Biochemist: What is the target, and where does the binder sit on it?

Structural biologist: It is a Streptococcus bacteriocin of the lactococcin 972 family, possibly just one domain. The binder, a nanobody, covers a patch of loops and neighbouring strands. Nothing here has been measured: the structures and all effects on binding are computed.

Biochemist: The target sequence is: MAVWVDGGQWNYGVGWSGNFGYSDYLHSTRSHTATVKDGNKFSKDRAEAEAWARASIFKFPPTGMEYFYGF

The starting nanobody is: QVQLVESGGGLVQPGGSLRLSCAASGFTISDYLMTWVRQAPGKGPEWIAVIKDDGTTYRTDSTKGRFTISRDNAKNTLYLQMTSLKPEDTALYYCAKAKEHDPDSFYRGPGTQVTVSS

Predicted structure:
Amino acid sequence: MAVWVDGGQWNYGVGWSGNFGYSDYLHSTRSHTATVKDGNKFSKDRAEAEAWARASIFKFPPTGMEYFYGF
Amino acid sequence: QVQLVESGGGLVQPGGSLRLSCAASGFTISDYLMTWVRQAPGKGPEWIAVIKDDGTTYRTDSTKGRFTISRDNAKNTLYLQMTSLKPEDTALYYCAKAKEHDPDSFYRGPGTQVTVSS
Repeated sequence: MAVWVDGGQWNYGVGWSGNFGYSDYLHSTRSHTATVKDGNKFSKDRAEAEAWARASIFKFPPTGMEYFYGF
Repeated sequence: QVQLVESGGGLVQPGGSLRLSCAASGFTISDYLMTWVRQAPGKGPEWIAVIKDDGTTYRTDSTKGRFTISRDNAKNTLYLQMTSLKPEDTALYYCAKAKEHDPDSFYRGPGTQVTVSS
């Protein structure tokens, strides 16, 4: 998925290979985060303005993951 | 040389069905993860389904069970059976070859357009 939200670009979902989930968020003016969650397991990244925050979880089957962005 | 060519797209009425094909050459599809991914205008790619080397399949919940991945190993061809089509299914549909343990390594074809008129 790719959406413009809260002043930033959020790209998320299951990758083309069908074996990982990703969450990438870019905000031009604020420090921000991206997160992928699989039950109690998660991957999270924080980036400063103008840099991508990129999180991912390798998982097969690539179902049941949740995706987030934040500040 | 690896090649994937999708076909079977077209214009269809809501509620209709289509079967997409993906002819593969230069490799054996049963040795890889094979996937279907779609991309609607102005949106990012959306994973639809995957079939493993052993024939096990998984699919996205977002299509609510309307789409089924399959393959014919003798023809080296991947399929997507689409039913109960809706305008929101309008997209360019791609097949892709990937490896289970290398999420950055994939190859995709040029895609086939599916348009569901409402």

Numbering each chain sequentially, without an antibody scheme, which residues meet?

Structural biologist: Target W16 lies against binder framework residues V37, P45, Y94 and R108, plus F106 of CDR3. In another loop, target F60 meets binder L33, V50, K52 and Y58. CDR3 also reaches target S17, N19, F20 and F58.

Biochemist: How does Y58→R in the binder's CDR2 fare?

Structural biologist: It comes out behind the start in the prediction. Tyrosine rests against target F60 and P61, whereas the arginine variant cannot be placed reliably. A flexible, charged side chain probably suits those nonpolar rings less well.

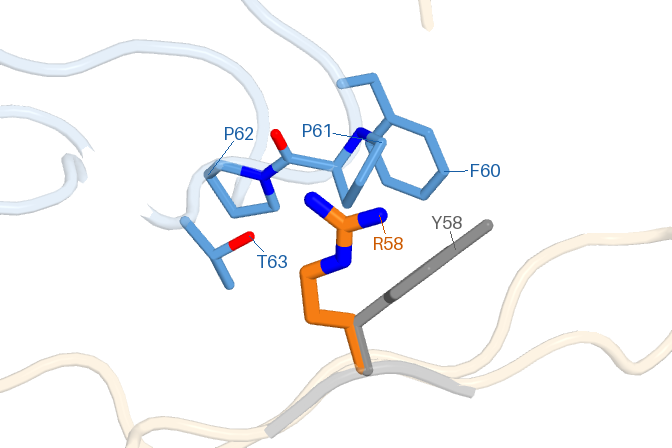
Y58→R laid onto the earlier pose near target F60 and P61, with the old side chain gray, the new orange and target residues blue. Each close-up shows one of several predicted models, with close polar atoms joined by dashes; only those that persist from model to model count as bonds in the text.

Biochemist: What about P103→T in CDR3?

Structural biologist: It is about level with the start, which stays in place. Threonine touches target F20 and F58 as proline does, suggesting that proline's rigid ring is not essential.

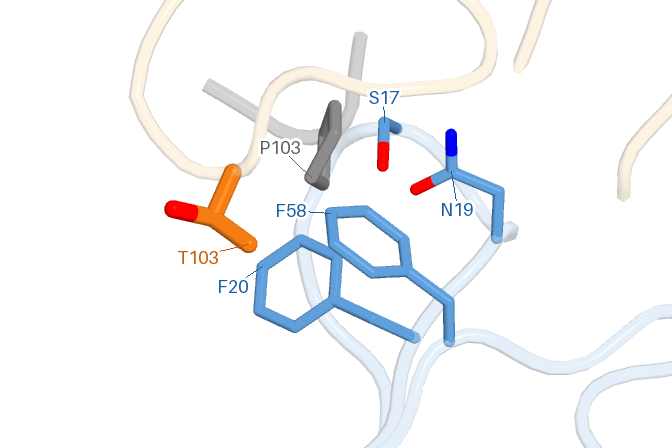
P103→T beside target F20 and F58.

Biochemist: And K52→V/A96→L, in CDR2 and CDR3?

Structural biologist: That variant is inferior to the start by the score. Originally, K52 leans on target F60 and A96 grazes target W16; afterwards, the pose is uncertain. Leucine might crowd W16, but either substitution could be responsible.

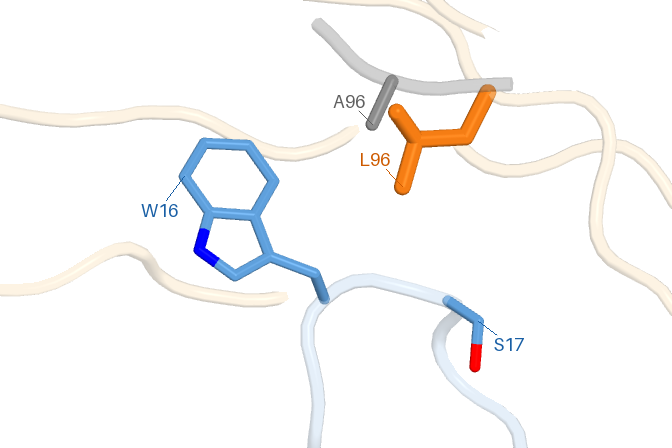
A96→L with target W16 and S17.

Biochemist: What does K52→F/K99→D do in those same loops?

Structural biologist: It falls behind the start in the prediction, with no dependable pose. The lysines it replaces contact target F60 and, through the backbone at 99, target N19. Adding a ring and reversing a charge together leaves the cause unresolved.

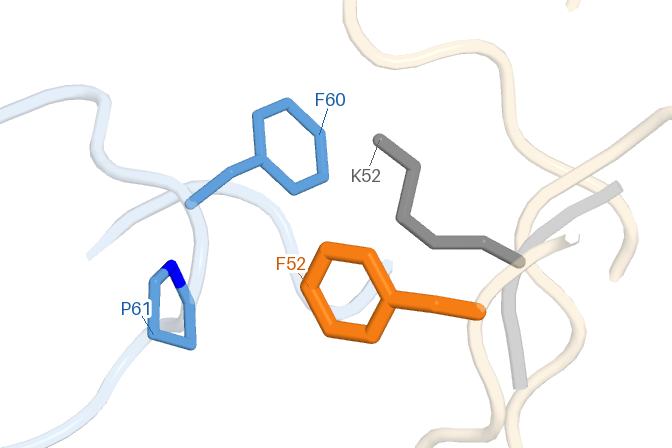
K52→F with target F60 and P61.

Biochemist: How about P103→R?

Structural biologist: It comes out ahead in the prediction and becomes the best design so far. Arginine keeps proline's contacts with target F20 and F58, reaches Y22, forms a salt bridge with D24 and hydrogen-bonds to the A55 backbone. It approaches the like-charged target R54, but binder D104 gains a salt bridge to that residue. A long side chain with a positive tip seems suited to crossing the aromatic patch to an acid.

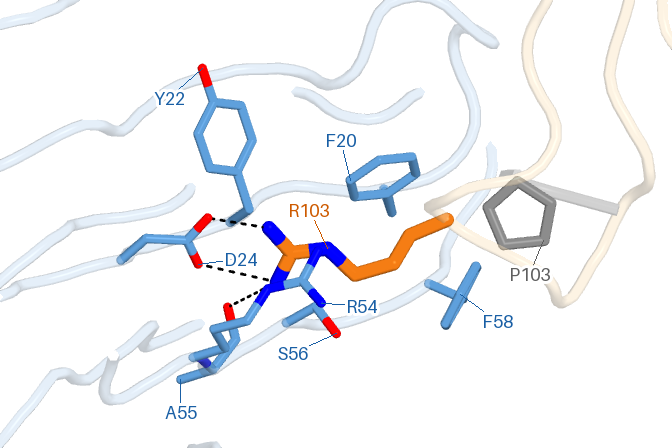
P103→R among target F20, Y22, D24, R54, A55 and F58.

Biochemist: With R103 carried forward, what does K52→Y give?

Structural biologist: The score is essentially unchanged, so lysine stays. Tyrosine takes over the contact with target F60, while binder V50 and Y58 lose theirs and binder W47 leaves target G18. The ring may merely trade one set of contacts for another.

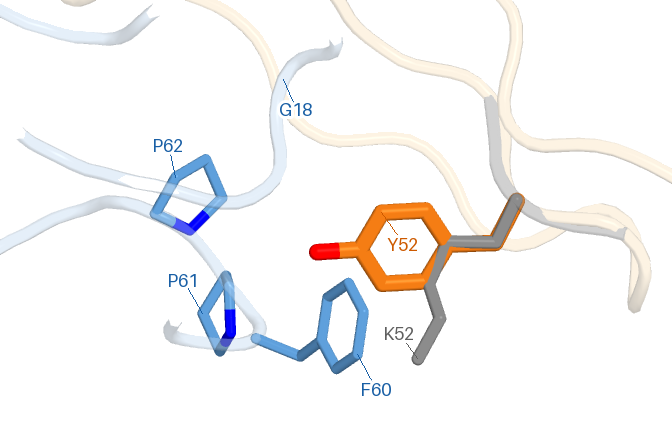
K52→Y near target G18 and F60, with the old binder laid onto the new pose.

Biochemist: And K52→L/F106→Y, in CDR2 and CDR3?

Structural biologist: This pair is superior by the score, and both join R103 in the best design so far. Position 52 still meets target F60, and 106 still meets target W16. Binder W47, V50 and Y58 pick up target T63, G18 and P62 respectively, while binder V50 and E100 lose F60. The interface may settle more snugly, though neither substitution can take sole credit.

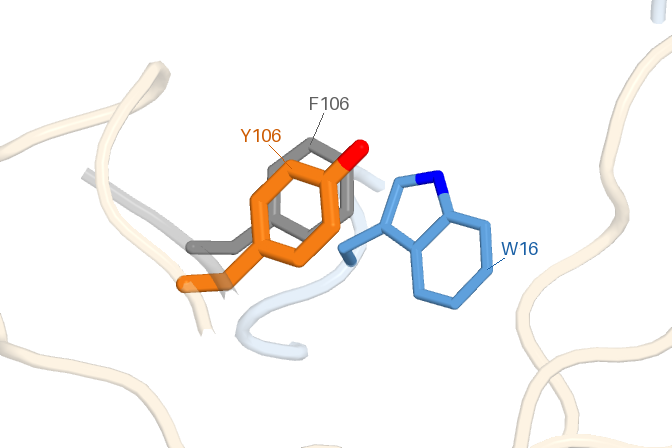
F106→Y beside target W16.

Biochemist: From there, what happens with T35→Y/V50→T, in CDR1 and CDR2?

Structural biologist: The prediction puts it far behind and finds no trustworthy pose. Before the change, T35 hydrogen-bonds to the backbone of target W16 and touches S17, while V50 lies against target G18. Tyrosine may be too bulky so near that loop, and threonine adds polarity to a nonpolar contact.

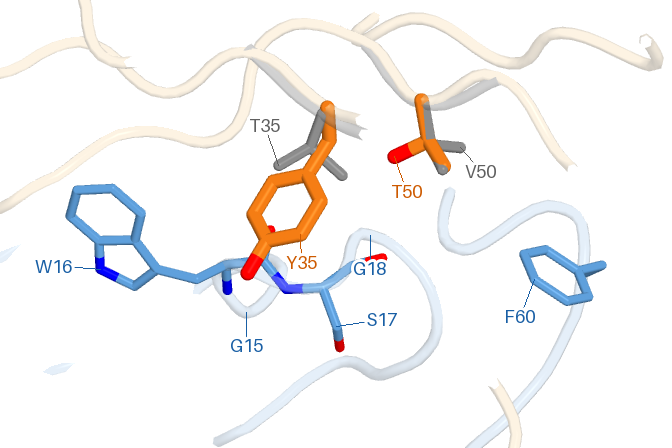
T35→Y/V50→T laid onto the earlier pose near target W16, S17 and G18.

Biochemist: What about Y58→A/R103→H?

Structural biologist: It is far inferior by the score, and its placement is unclear. Alanine removes the ring covering target F60, P61 and P62. Histidine, shorter than arginine and mostly neutral, is unlikely to keep the salt bridge to target D24. Both losses may contribute.

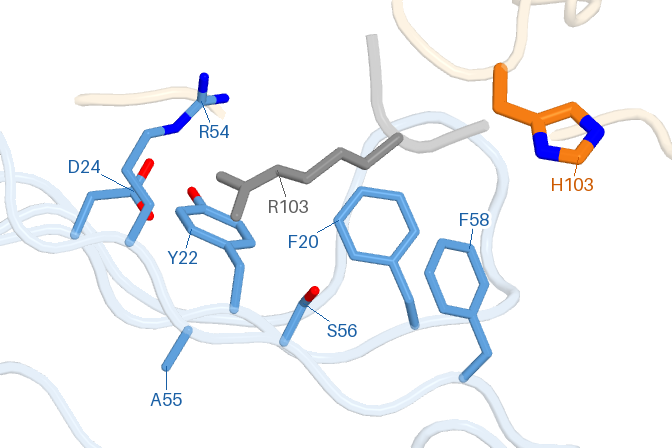
R103→H laid onto the earlier pose near target F20, Y22 and D24.

Biochemist: And D102→K/D104→M, both in CDR3?

Structural biologist: That lands far behind the best design so far, without a reliable predicted pose. D102 only brushes target F58, but D104 pairs with target R54, which methionine cannot do. A more positive loop might also be repelled by R54, though the two effects are not separated.

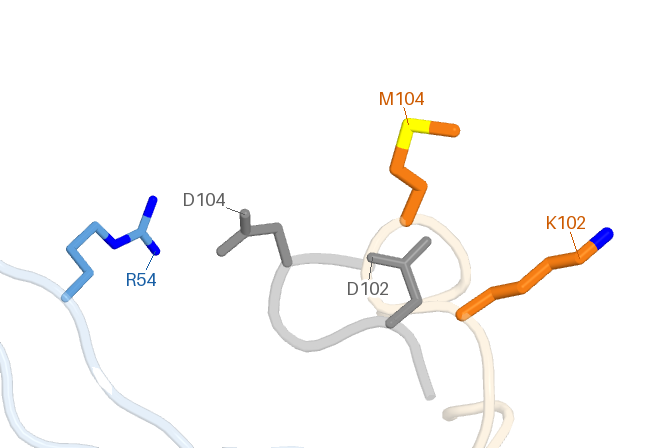
D102→K/D104→M laid onto the earlier pose, with target R54.

Biochemist: How does T35→H/A98→L, in CDR1 and CDR3, compare?

Structural biologist: By the score it is much inferior. Both original residues are small and sit against target S17, with T35 also bonding to the target backbone. No convincing pose emerges, so crowding by the larger replacements is only an inference.

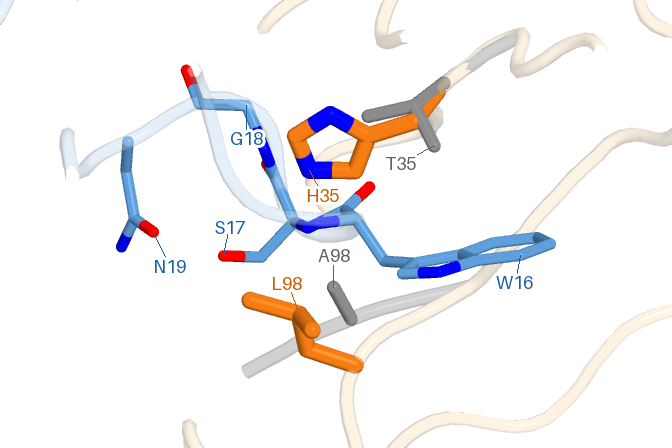
T35→H/A98→L laid onto the earlier pose along target W16 to N19.

Biochemist: What does A98→G do?

Structural biologist: It comes out behind in the prediction and is not kept. Without alanine's methyl group, the position hardly reaches target S17. Binder Y58 loses target P62 and binder A96 loses target W16. New contacts, from V50 to target F60 and R103 to the target A55 backbone, apparently do not compensate.

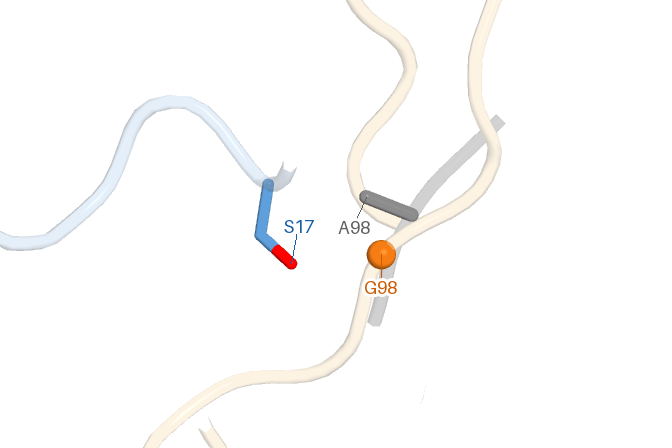
A98→G beside target S17.

Biochemist: And L52→F/K99→D?

Structural biologist: This variant is inferior by a wide margin in the score. Phenylalanine meets target F60 as leucine does, and D99 makes a backbone hydrogen bond to target N19, which K99 only skims in the best design so far. However, binder T35 loses its bond to target W16, and binder W47 and V50 lose target T63 and G18. Those losses may outweigh the local gain.

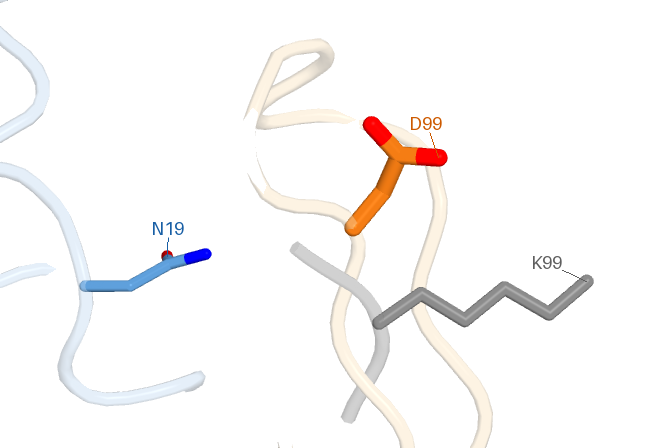
K99→D beside target N19.

Biochemist: What about A98→G/K99→N?

Structural biologist: It comes out far ahead in the prediction, and both substitutions enter the best design so far. G98 has little of alanine's contact with target S17, but N99 forms backbone hydrogen bonds to both S17 and N19, where lysine scarcely touches. Since glycine alone falls behind, asparagine makes the difference in this setting. Glycine's flexibility may help the backbone align, but no variant shows whether asparagine needs it.

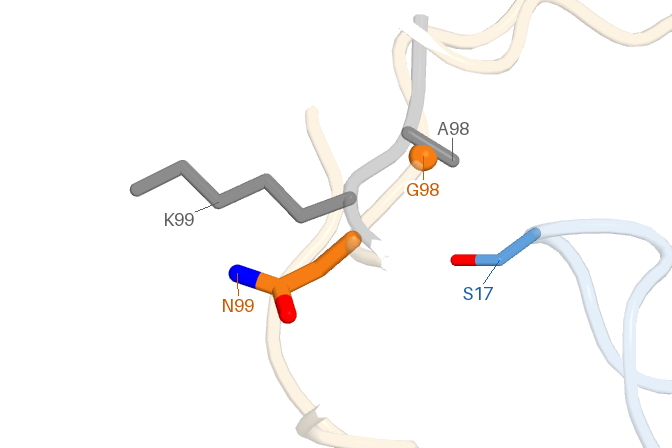
A98→G/K99→N beside target S17.

Biochemist: On that background, how does R103→P fare?

Structural biologist: It is far inferior by the score, with no settled pose. Arginine lies along target F20 and Y22 and pairs with D24. Proline has neither that reach nor that charge, which fits the earlier comparison in the opposite direction.

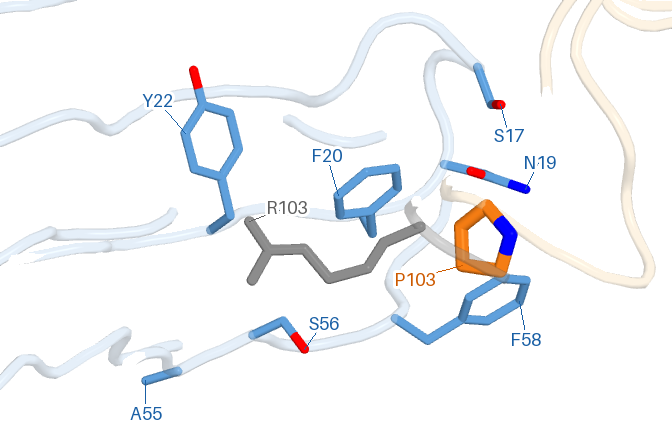
R103→P near target F20, Y22 and F58.

Biochemist: And Y106→L in CDR3?

Structural biologist: The prediction leaves it far behind. Leucine still touches target W16, but binder W47 loses target T63 and binder N99 loses its bond to target S17. A flat ring against the tryptophan may help position the wider interface.

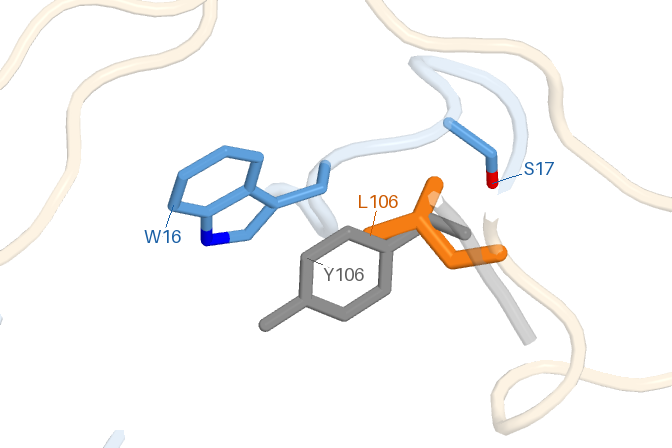
Y106→L with target W16 and S17.

Biochemist: What does R103→P/Y106→F give?

Structural biologist: It is greatly inferior by the score. Phenylalanine retains the contact with target W16, but proline, unlike arginine, makes no consistent target contact. The salt bridge from binder D104 to target R54 goes, as does the bond from binder N99 to target S17. Proline alone is already costly, so the missing tyrosine hydroxyl has an unknown share.

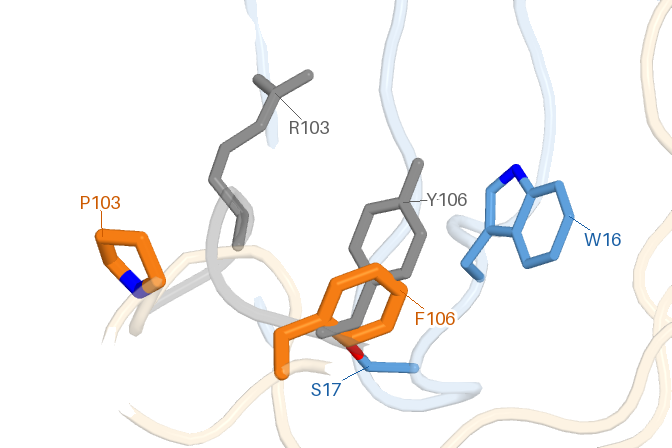
R103→P/Y106→F near target W16 and S17, with the old binder laid onto the new pose.

Biochemist: Which design is best overall?

Structural biologist: The one carrying K52→L/A98→G/K99→N/P103→R/F106→Y. It is far ahead of the start in the prediction, with a confidently modelled interface.

Its sequence is: QVQLVESGGGLVQPGGSLRLSCAASGFTISDYLMTWVRQAPGKGPEWIAVILDDGTTYRTDSTKGRFTISRDNAKNTLYLQMTSLKPEDTALYYCAKGNEHDRDSYYRGPGTQVTVSS

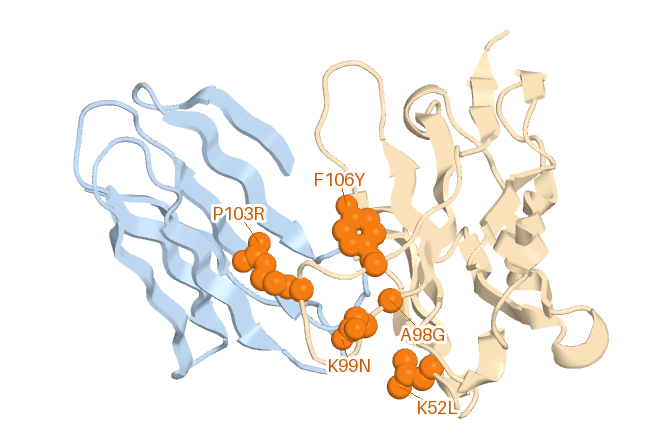
The whole final complex, target pale blue and binder pale orange, with side chains that differ from the start as orange spheres.

Biochemist: So what does this target want from a binder?

Structural biologist: The predictions favor surrounding target W16 with binder V37, P45, Y94, A96, R108 and an aromatic ring at 106. Along the rest of that loop, they favor a small hydrogen-bonding threonine at binder 35, and G98 together with N99 for backbone bonds to target S17 and N19.

The target loop from F60 to T63 takes nonpolar and aromatic partners: binder L33, W47, L52 and Y58, with some latitude at 52. On the strands, the clearest preference is arginine at binder 103, reaching target D24, accompanied by binder D104 opposite target R54.

They disfavor proline in place of R103, leucine at 106, arginine at 58, and glycine at 98 on its own. Bulky residues at 35, 96 or 98, phenylalanine at 52 with aspartate at 99, and removal of the acids at 102 and 104 also look unfavorable, though that evidence comes only from paired substitutions.